Mutations in a minibinder against a DUF1731 domain-containing protein

The site on this DUF1731 domain-containing protein from Caulobacteraceae posed a mixed chemical problem. A binder had to cover a hydrophobic helix face, accommodate the acidic side chains around it, and satisfy the backbone of an adjacent strand. The starting design, a 66-residue minibinder, met this surface with its first helix and its third and fourth strands.

Target sequence: MFGPGEKGNYSNLAGALKRGLFAYPGRKTTIKSGGFVDELLAAIEFAIEKQEAEITFNFAYPTESTTEDIVKTFGRVSSVGVKYPILPIAPLLAIAWGFEVLSKLGFKNPIHRERIWKLVRSTRVKPGWLLSNGYVFETDIEAALKTWSQETQGTFA

Starting binder sequence: DLLLANFLRRFQRRNPDYSIEPLRYDPDDGILAARVRRADGSVLFDFVAIAYDGEGAPLRIFPPRQ

Predicted structure:
């Protein structure tokens, strides 16, 4: 879930793009799942109407978006650049390894090779129950980012 | 906290006849549990949202207590 007040992947990406200091970790093609807070609320309201039993379901937009797709969508809804380099995974791992060595020497830091791999790994959450039960998504990522921008005066805070 | 407050405000705006009360909010584990009540105070449902790897959110909706 993303939206006003989010401190996760979408907010971090928005900040990096506004600063112009972004590079794709490893590849442009990593799939990132997510959905806007208003769409989540609509999904909850839909599930309530089915409320004869306990329901467990996944929430995400049904259309898979790569990191590049999301960056380009930010470019369409705000005045950020959309062309950024790819940082190959091997140099990133080498840099993280160097920081792990510094940590062993007493220079504590949060950078580890495991964190680098998480940046490259795709996450594919499918809204199977919602689609099977006739839920119709009201928004897509572009509409969501437009709303988020409007509500935060372009800060995505 | 700001994300939670915005979520609760948006729910209340979309559902003016209901009230929503957070039961558990743990952003580090990606957990939000909440209770929704009707205007008469009776529980309509509870829900738990859990962020999977911080990117997806499995939702679990519990029927009203009997």
């Amino acid at each position: 879930m993303f939206g006003p007040g989010e401190k996760g992947n979408y907010s971090n990406l928005a900040g990096a793009l506004k600063r112009g200091l972004f590079a794709y970790p490893g590849r442009k093609t990593t799939i990132k799942s997510g959905g806007f807070v208003d769409e989540l609320l609509a999904a909850i309201e839909f599930a309530i109407e089915k409320q004869e039993a306990e329901i467990t379901f996944n929430f995400a937009y049904p259309t898979e978006s790569t990191t590049e797709d999301i960056v380009k969508t930010f470019g369409r809804v705000s005045s950020v650049g959309v062309k950024y380099p790819i940082l190959p995974i091997a140099p990133l791992l080498a840099i993280a390894w160097g920081f792990e060595v510094l940590s062993k020497l007493g220079f504590k830091n949060p950078i580890h090779r495991e964190r680098i791999w998480k940046l490259v790994r795709s996450t594919r959450v499918k809204p199977g129950w919602l689609l099977s039960n006739g839920y119709v998504f009201e928004t897509d990522i572009e509409a969501a980012l437009k709303t988020w921008s409007q509500e935060t005066q372009g800060t995505f805070a | 906290d700001l994300l939670l407050a915005n979520f609760l405000r948006r729910f209340q705006r979309r559902n003016p006849d209901y009230s929503i009360e957070p039961l558990r909010y743990d952003p580090d584990d990606g957990i939000l549990a909440a209770r929704v009540r009707r205007a008469d105070g009776s529980v309509l449902f509870d829900f738990v949202a859990i962020a999977y790897d911080g990117e997806g959110a499995p939702l679990r909706i519990f029927p009203p207590r009997q």

All structures and effects were obtained by computation, with designs judged by interface scores, and none was measured experimentally. Every mutation was in the binder, and each mutant was built from and compared with the running best, initially the starting design.

Arg14Trp replaced a helix residue that lay against target Leu41 and Ala42 and formed a salt bridge with target Glu45. The predicted loss was large, and the mutant could not be placed reliably. A bulky, neutral indole was probably a poor substitute for a flexible cation beside a carboxylate.

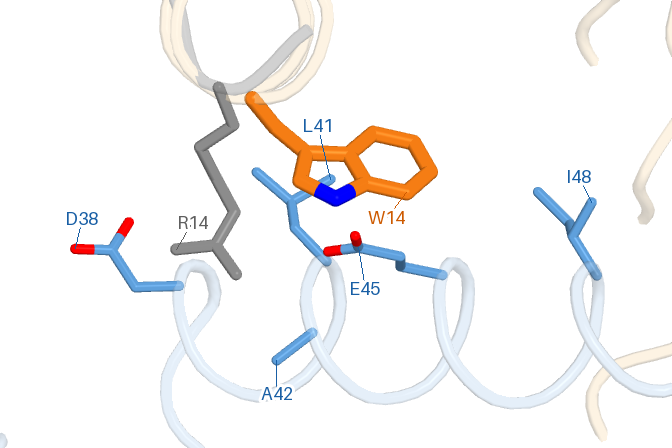
Arg14Trp near target Leu41, Ala42 and Glu45, with the old side chain gray, the new one orange and target residues blue, as in all close-ups. The close-ups each come from a single predicted structure, whose polar contacts are dashed; only those that persist from model to model count as bonds in the text.

Leu2Ile/Glu55Asp changed a leucine resting on target Gly5 and a glutamate that grazed target Asn9. Predicted binding was essentially unchanged. Ile2 kept the contact, Asp55 hydrogen-bonded to target Asn9 and Thr123, and binder Asp53 paired with target Arg121. These added polar contacts brought no net benefit, and neither mutation was retained.

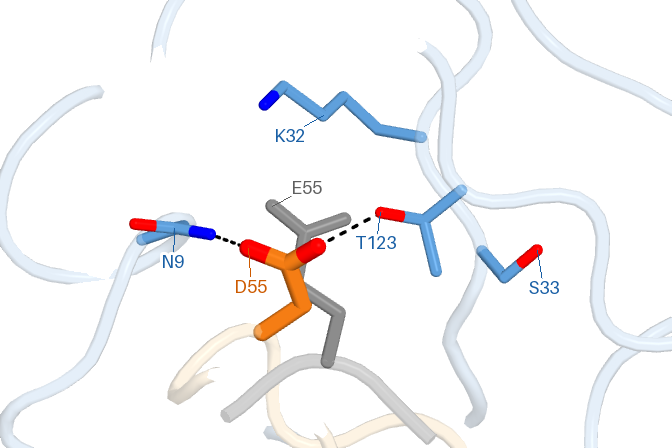
Glu55Asp with target Asn9, Lys32, Ser33 and Thr123.

Phe11Tyr/Arg14Lys altered two residues that both touched target Leu41, the arginine also reaching Ala42 and Glu45. This mutant was far inferior by the score, and its binding mode was uncertain. Preserving a ring and a positive charge was not enough, although the added hydroxyl and the loss of the guanidinium could not be assessed separately.

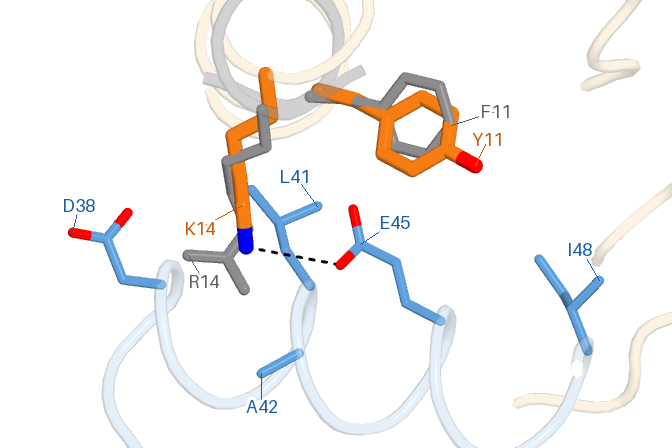
Phe11Tyr/Arg14Lys with target Asp38, Leu41, Ala42 and Glu45.

Arg10Leu removed a side chain that ran along target Pro4, Val37, Asp38 and Leu41 and formed salt bridges with Asp38 and Glu151. It was predicted to be damaging. No dependable complex emerged, plausibly because leucine offered those carboxylates no partner.

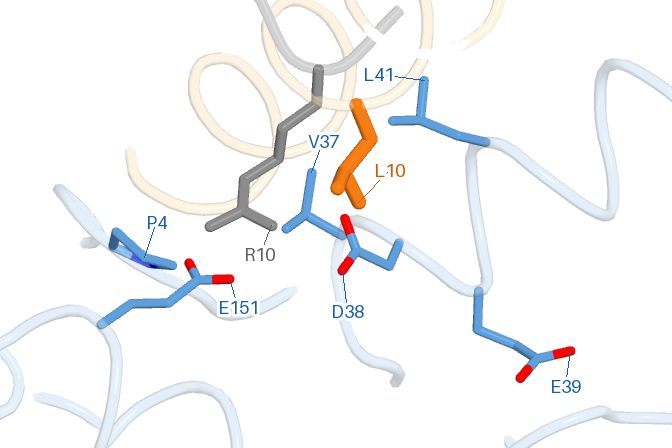
Arg10Leu, superimposed on the earlier design's pose, with target Val37, Asp38 and Glu151.

Leu59Val shortened a fourth-strand residue that contacted target Leu40 and Phe57 and shared a backbone hydrogen bond with the latter. Predicted binding was stronger, and this mutant became the running best. Val59 kept its interactions with target Phe57 and exchanged Leu40 for Ile44. The preference of β-branched residues for strands may have steadied the pairing.

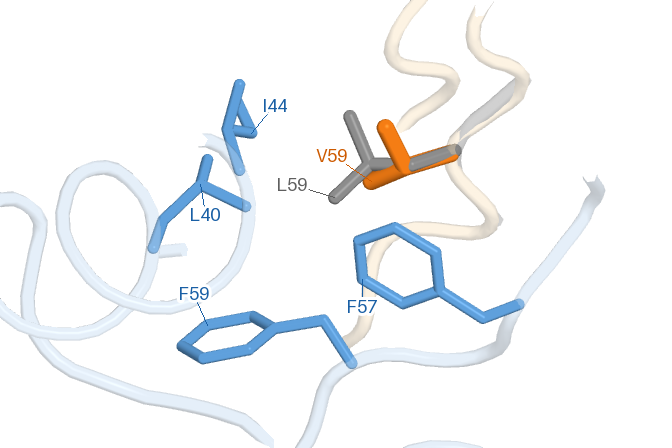
Leu59Val among target Leu40, Ile44, Phe57 and Phe59.

Ile61Leu came at a position that touched target Ile44, Ala47, Ile48 and Ile55 and hydrogen-bonded to the Ile55 backbone. It was predicted to be tolerated, without a gain, and was not kept. The binder nevertheless adopted another pose, in which Leu61 had no persistent partner. The contacts did not explain the similar outcome.

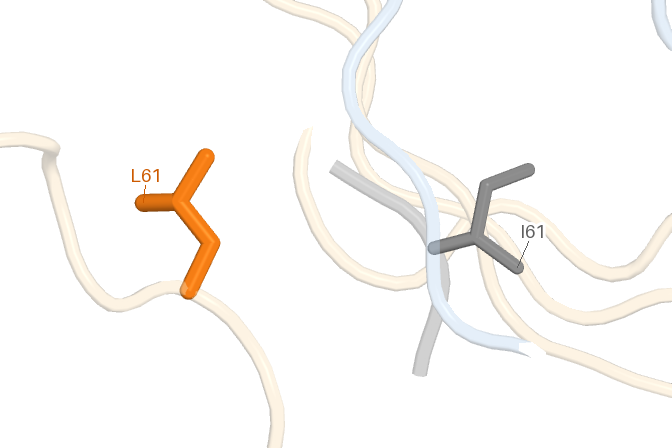
Ile61Leu, with the old binder superimposed on the new pose and no target residue near enough to draw.

Leu3Ala/Glu55Asp trimmed a leucine lying on target Met1, Gly5 and Glu6, and a glutamate now marginally touching target Thr123. The score did not distinguish it from the running best, which stood. Ala3 lost Met1 but kept Gly5 and Glu6, while Asp55 only brushed target Arg124. The leucine's bulk appeared dispensable.

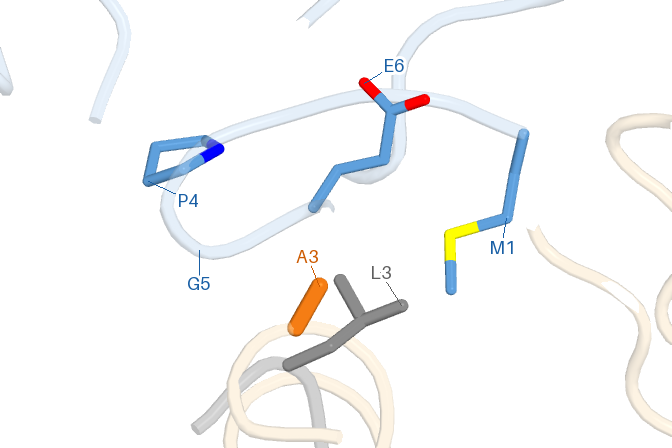
Leu3Ala beside target Met1, Pro4, Gly5 and Glu6.

Leu3Ala/Ile61Leu combined the same truncation over the target's N-terminal loop with replacement of the isoleucine beside target Ile44, Ala47, Ile48 and Ile55. There was neither a predicted gain nor a loss, and the pair was dropped. Ala3 still reached target Gly5 and Glu6, but the pose again shifted and Leu61 lacked a lasting contact.

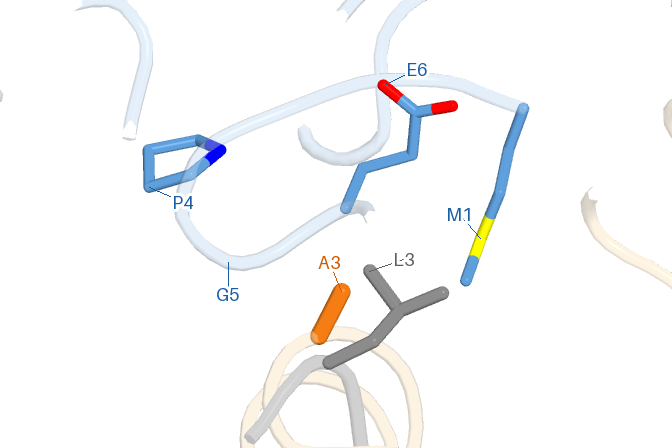
Leu3Ala with target Met1, Pro4, Gly5 and Glu6.

Arg10Asn placed a short amide where arginine touched target Val37 and paired with Asp38 and Glu151. The mutant was predicted to bind more weakly. Asn10 hydrogen-bonded to target Asp38, but the salt bridges and the Val37 contact disappeared. Together with the leucine result, this suggested a need for both length and positive charge.

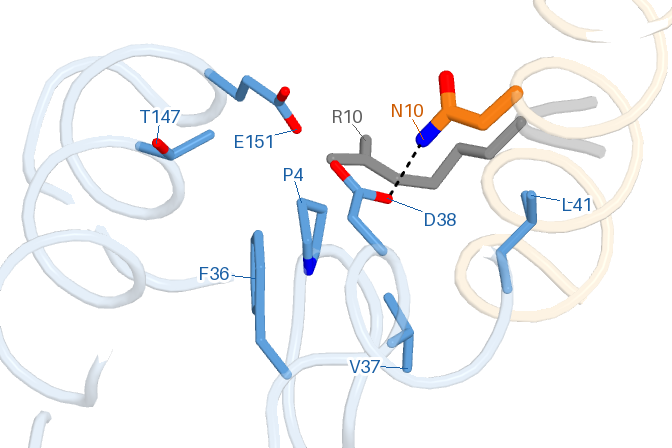
Arg10Asn with target Val37, Asp38 and Glu151.

Leu3Ala/Tyr52Arg removed the leucine over target Met1, Gly5 and Glu6 and a tyrosine that rested on target Val125. The pair was superior by the score and was carried forward. Ala3 only skimmed the loop and Arg52 found no stable partner, but binder Asp53 gained contact with target Asn9, and binder Glu55 formed a salt bridge with target Arg121. The benefit may therefore have been indirect. Neither mutation was tested alone, so neither could be credited.

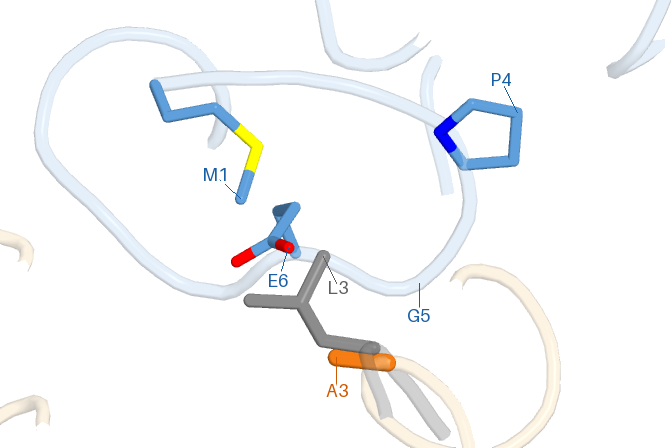
Leu3Ala next to target Met1, Pro4, Gly5 and Glu6.

Ala3Phe/Phe47His enlarged the alanine at the fringe of target Pro4, Gly5 and Glu6 and replaced a ring lying on target Ile44. Predicted binding was weaker. Phe3 spread across the loop and reached target Val37, whereas His47 made no consistent contact and binder Phe45 also left Ile44. Loss of this hydrophobic cover was a plausible cause, though crowding by Phe3 could not be excluded.

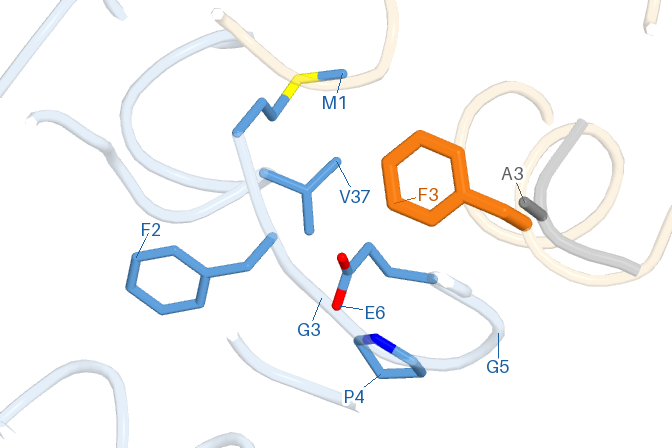
Ala3Phe with target Met1 to Glu6 and Val37.

Pro58Gln changed a fourth-strand proline in only slight contact with target Phe57 and Asn58. It was predicted to be advantageous and entered the running best. Gln58 settled against target Thr56 and binder Ala57 reached target Met1, although some contacts elsewhere lapsed. Proline lacks a backbone NH and restricts the chain, so its removal may have allowed a more regular strand.

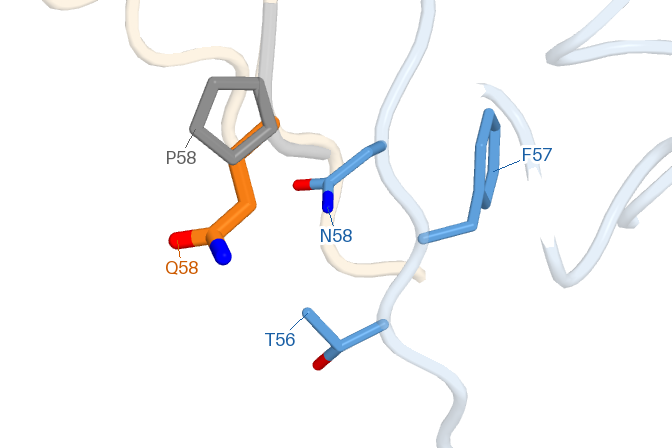
Pro58Gln alongside target Thr56, Phe57 and Asn58.

Ile61Leu was tried on this background, where the isoleucine touched target Ile55 and hydrogen-bonded to its backbone. Predicted binding stayed level, and isoleucine remained. This time Leu61 preserved the hydrogen bond and nestled against target Ala47, Ile48 and Phe57, suggesting that either isomer could serve.

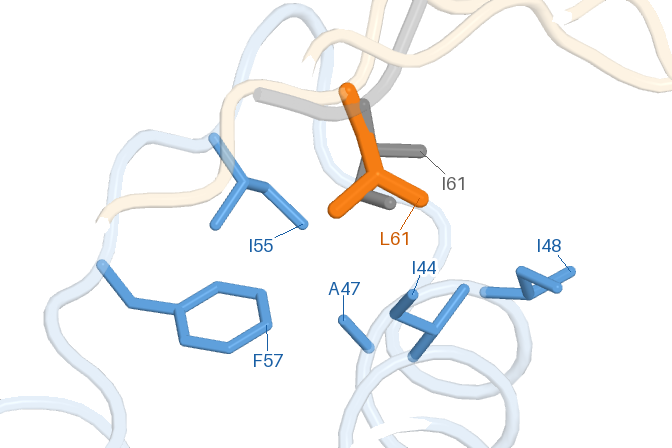
Ile61Leu among target Ile44, Ala47, Ile48, Ile55 and Phe57.

Asn6Asp charged a helix residue that hydrogen-bonded to the backbone of target Pro4. The mutant was comparable by the score and was not adopted. Asp6 lay against Pro4 without the hydrogen bond, which was apparently either minor or offset by new packing, such as that of binder Arg10 on target Leu41.

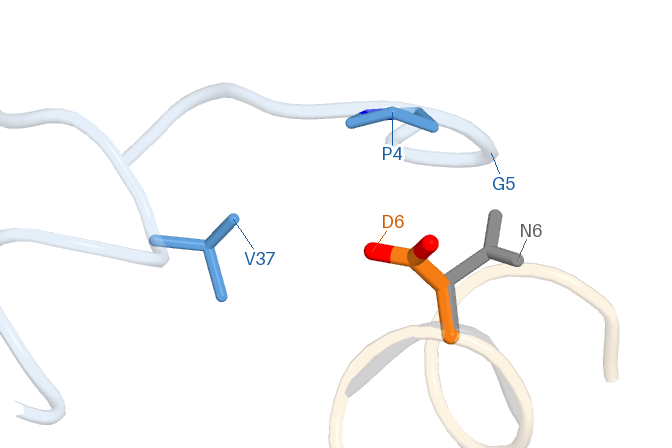
Asn6Asp near target Pro4, Gly5 and Val37.

Arg14Leu put an aliphatic side chain in place of the arginine spanning target Leu41, Ala42 and Glu45. The result was a predicted loss. Leu14 retained only Leu41, so hydrophobic contact seemed unable to replace the arginine's reach and its salt bridge to Glu45.

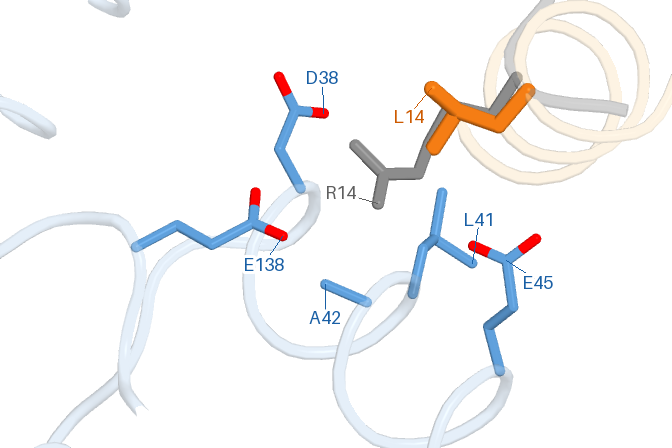
Arg14Leu with target Leu41, Ala42 and Glu45.

Phe62Leu exchanged a ring lying against target Glu54 for a smaller aliphatic group. It was predicted to be neutral, leaving the running best in place. Leu62 made the same contact, which probably did not require aromaticity.

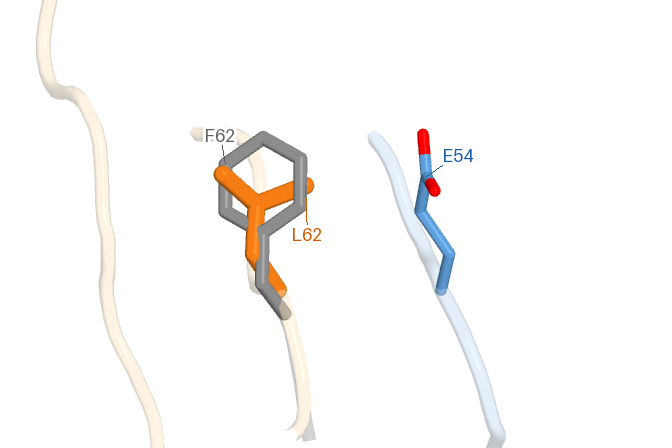
Phe62Leu beside target Glu54.

Arg52His replaced an arginine that only lightly touched target Asn58 and Val125. Predicted binding hardly moved, and arginine was kept. His52 had no enduring contact, which argued against a specific role for the arginine's charge.

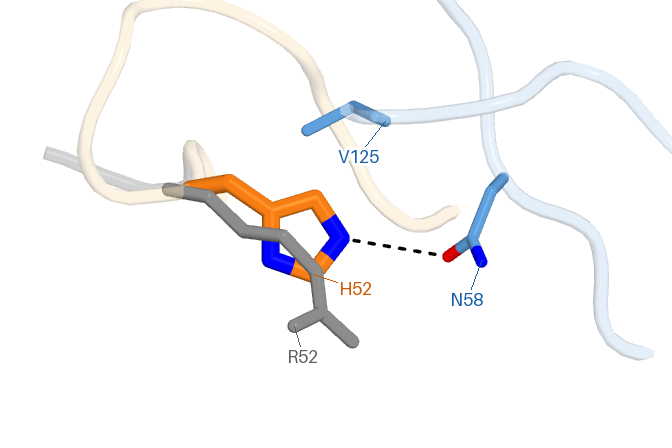
Arg52His near target Asn58 and Val125.

The best design overall carried Leu3Ala/Tyr52Arg/Pro58Gln/Leu59Val. It was far superior to the starting design by the score, and its interface was predicted with confidence.

Final binder sequence: DLALANFLRRFQRRNPDYSIEPLRYDPDDGILAARVRRADGSVLFDFVAIARDGEGAQVRIFPPRQ

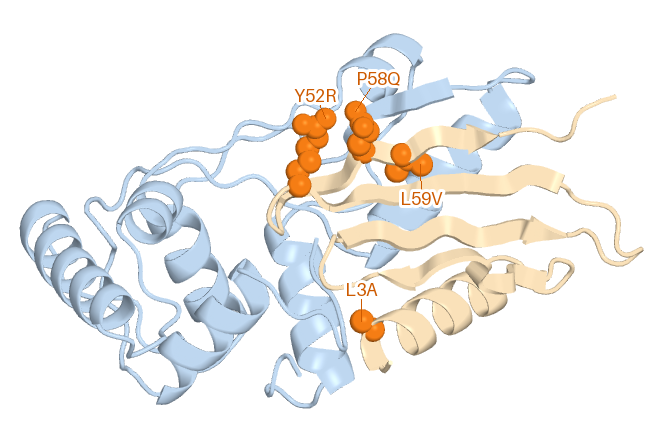
The whole final complex, with the target pale blue, the binder pale orange and side chains that differ from the start as orange spheres.

Taken together, the predictions favored long cations facing the target's acidic residues: binder Arg10 against Asp38 and Glu151, and binder Arg14 against Glu45. They also favored hydrophobic cover of the target helix, supplied by binder Phe7 and Phe11 over Leu41 and by binder Phe45 and Phe47 over Ile44, although these rings were never varied singly. Along target Ile55 to Phe59, the preferred partner was a backbone-paired strand with glutamine rather than proline at binder position 58, valine at 59, and isoleucine or leucine at 61. Binder positions 2, 6, 55 and 62 accepted conservative changes, position 3 could be small, and position 52 needed no steady contact. The predictions disfavored neutral replacements for Arg10 or Arg14, as well as the pairs Phe11Tyr/Arg14Lys and Ala3Phe/Phe47His.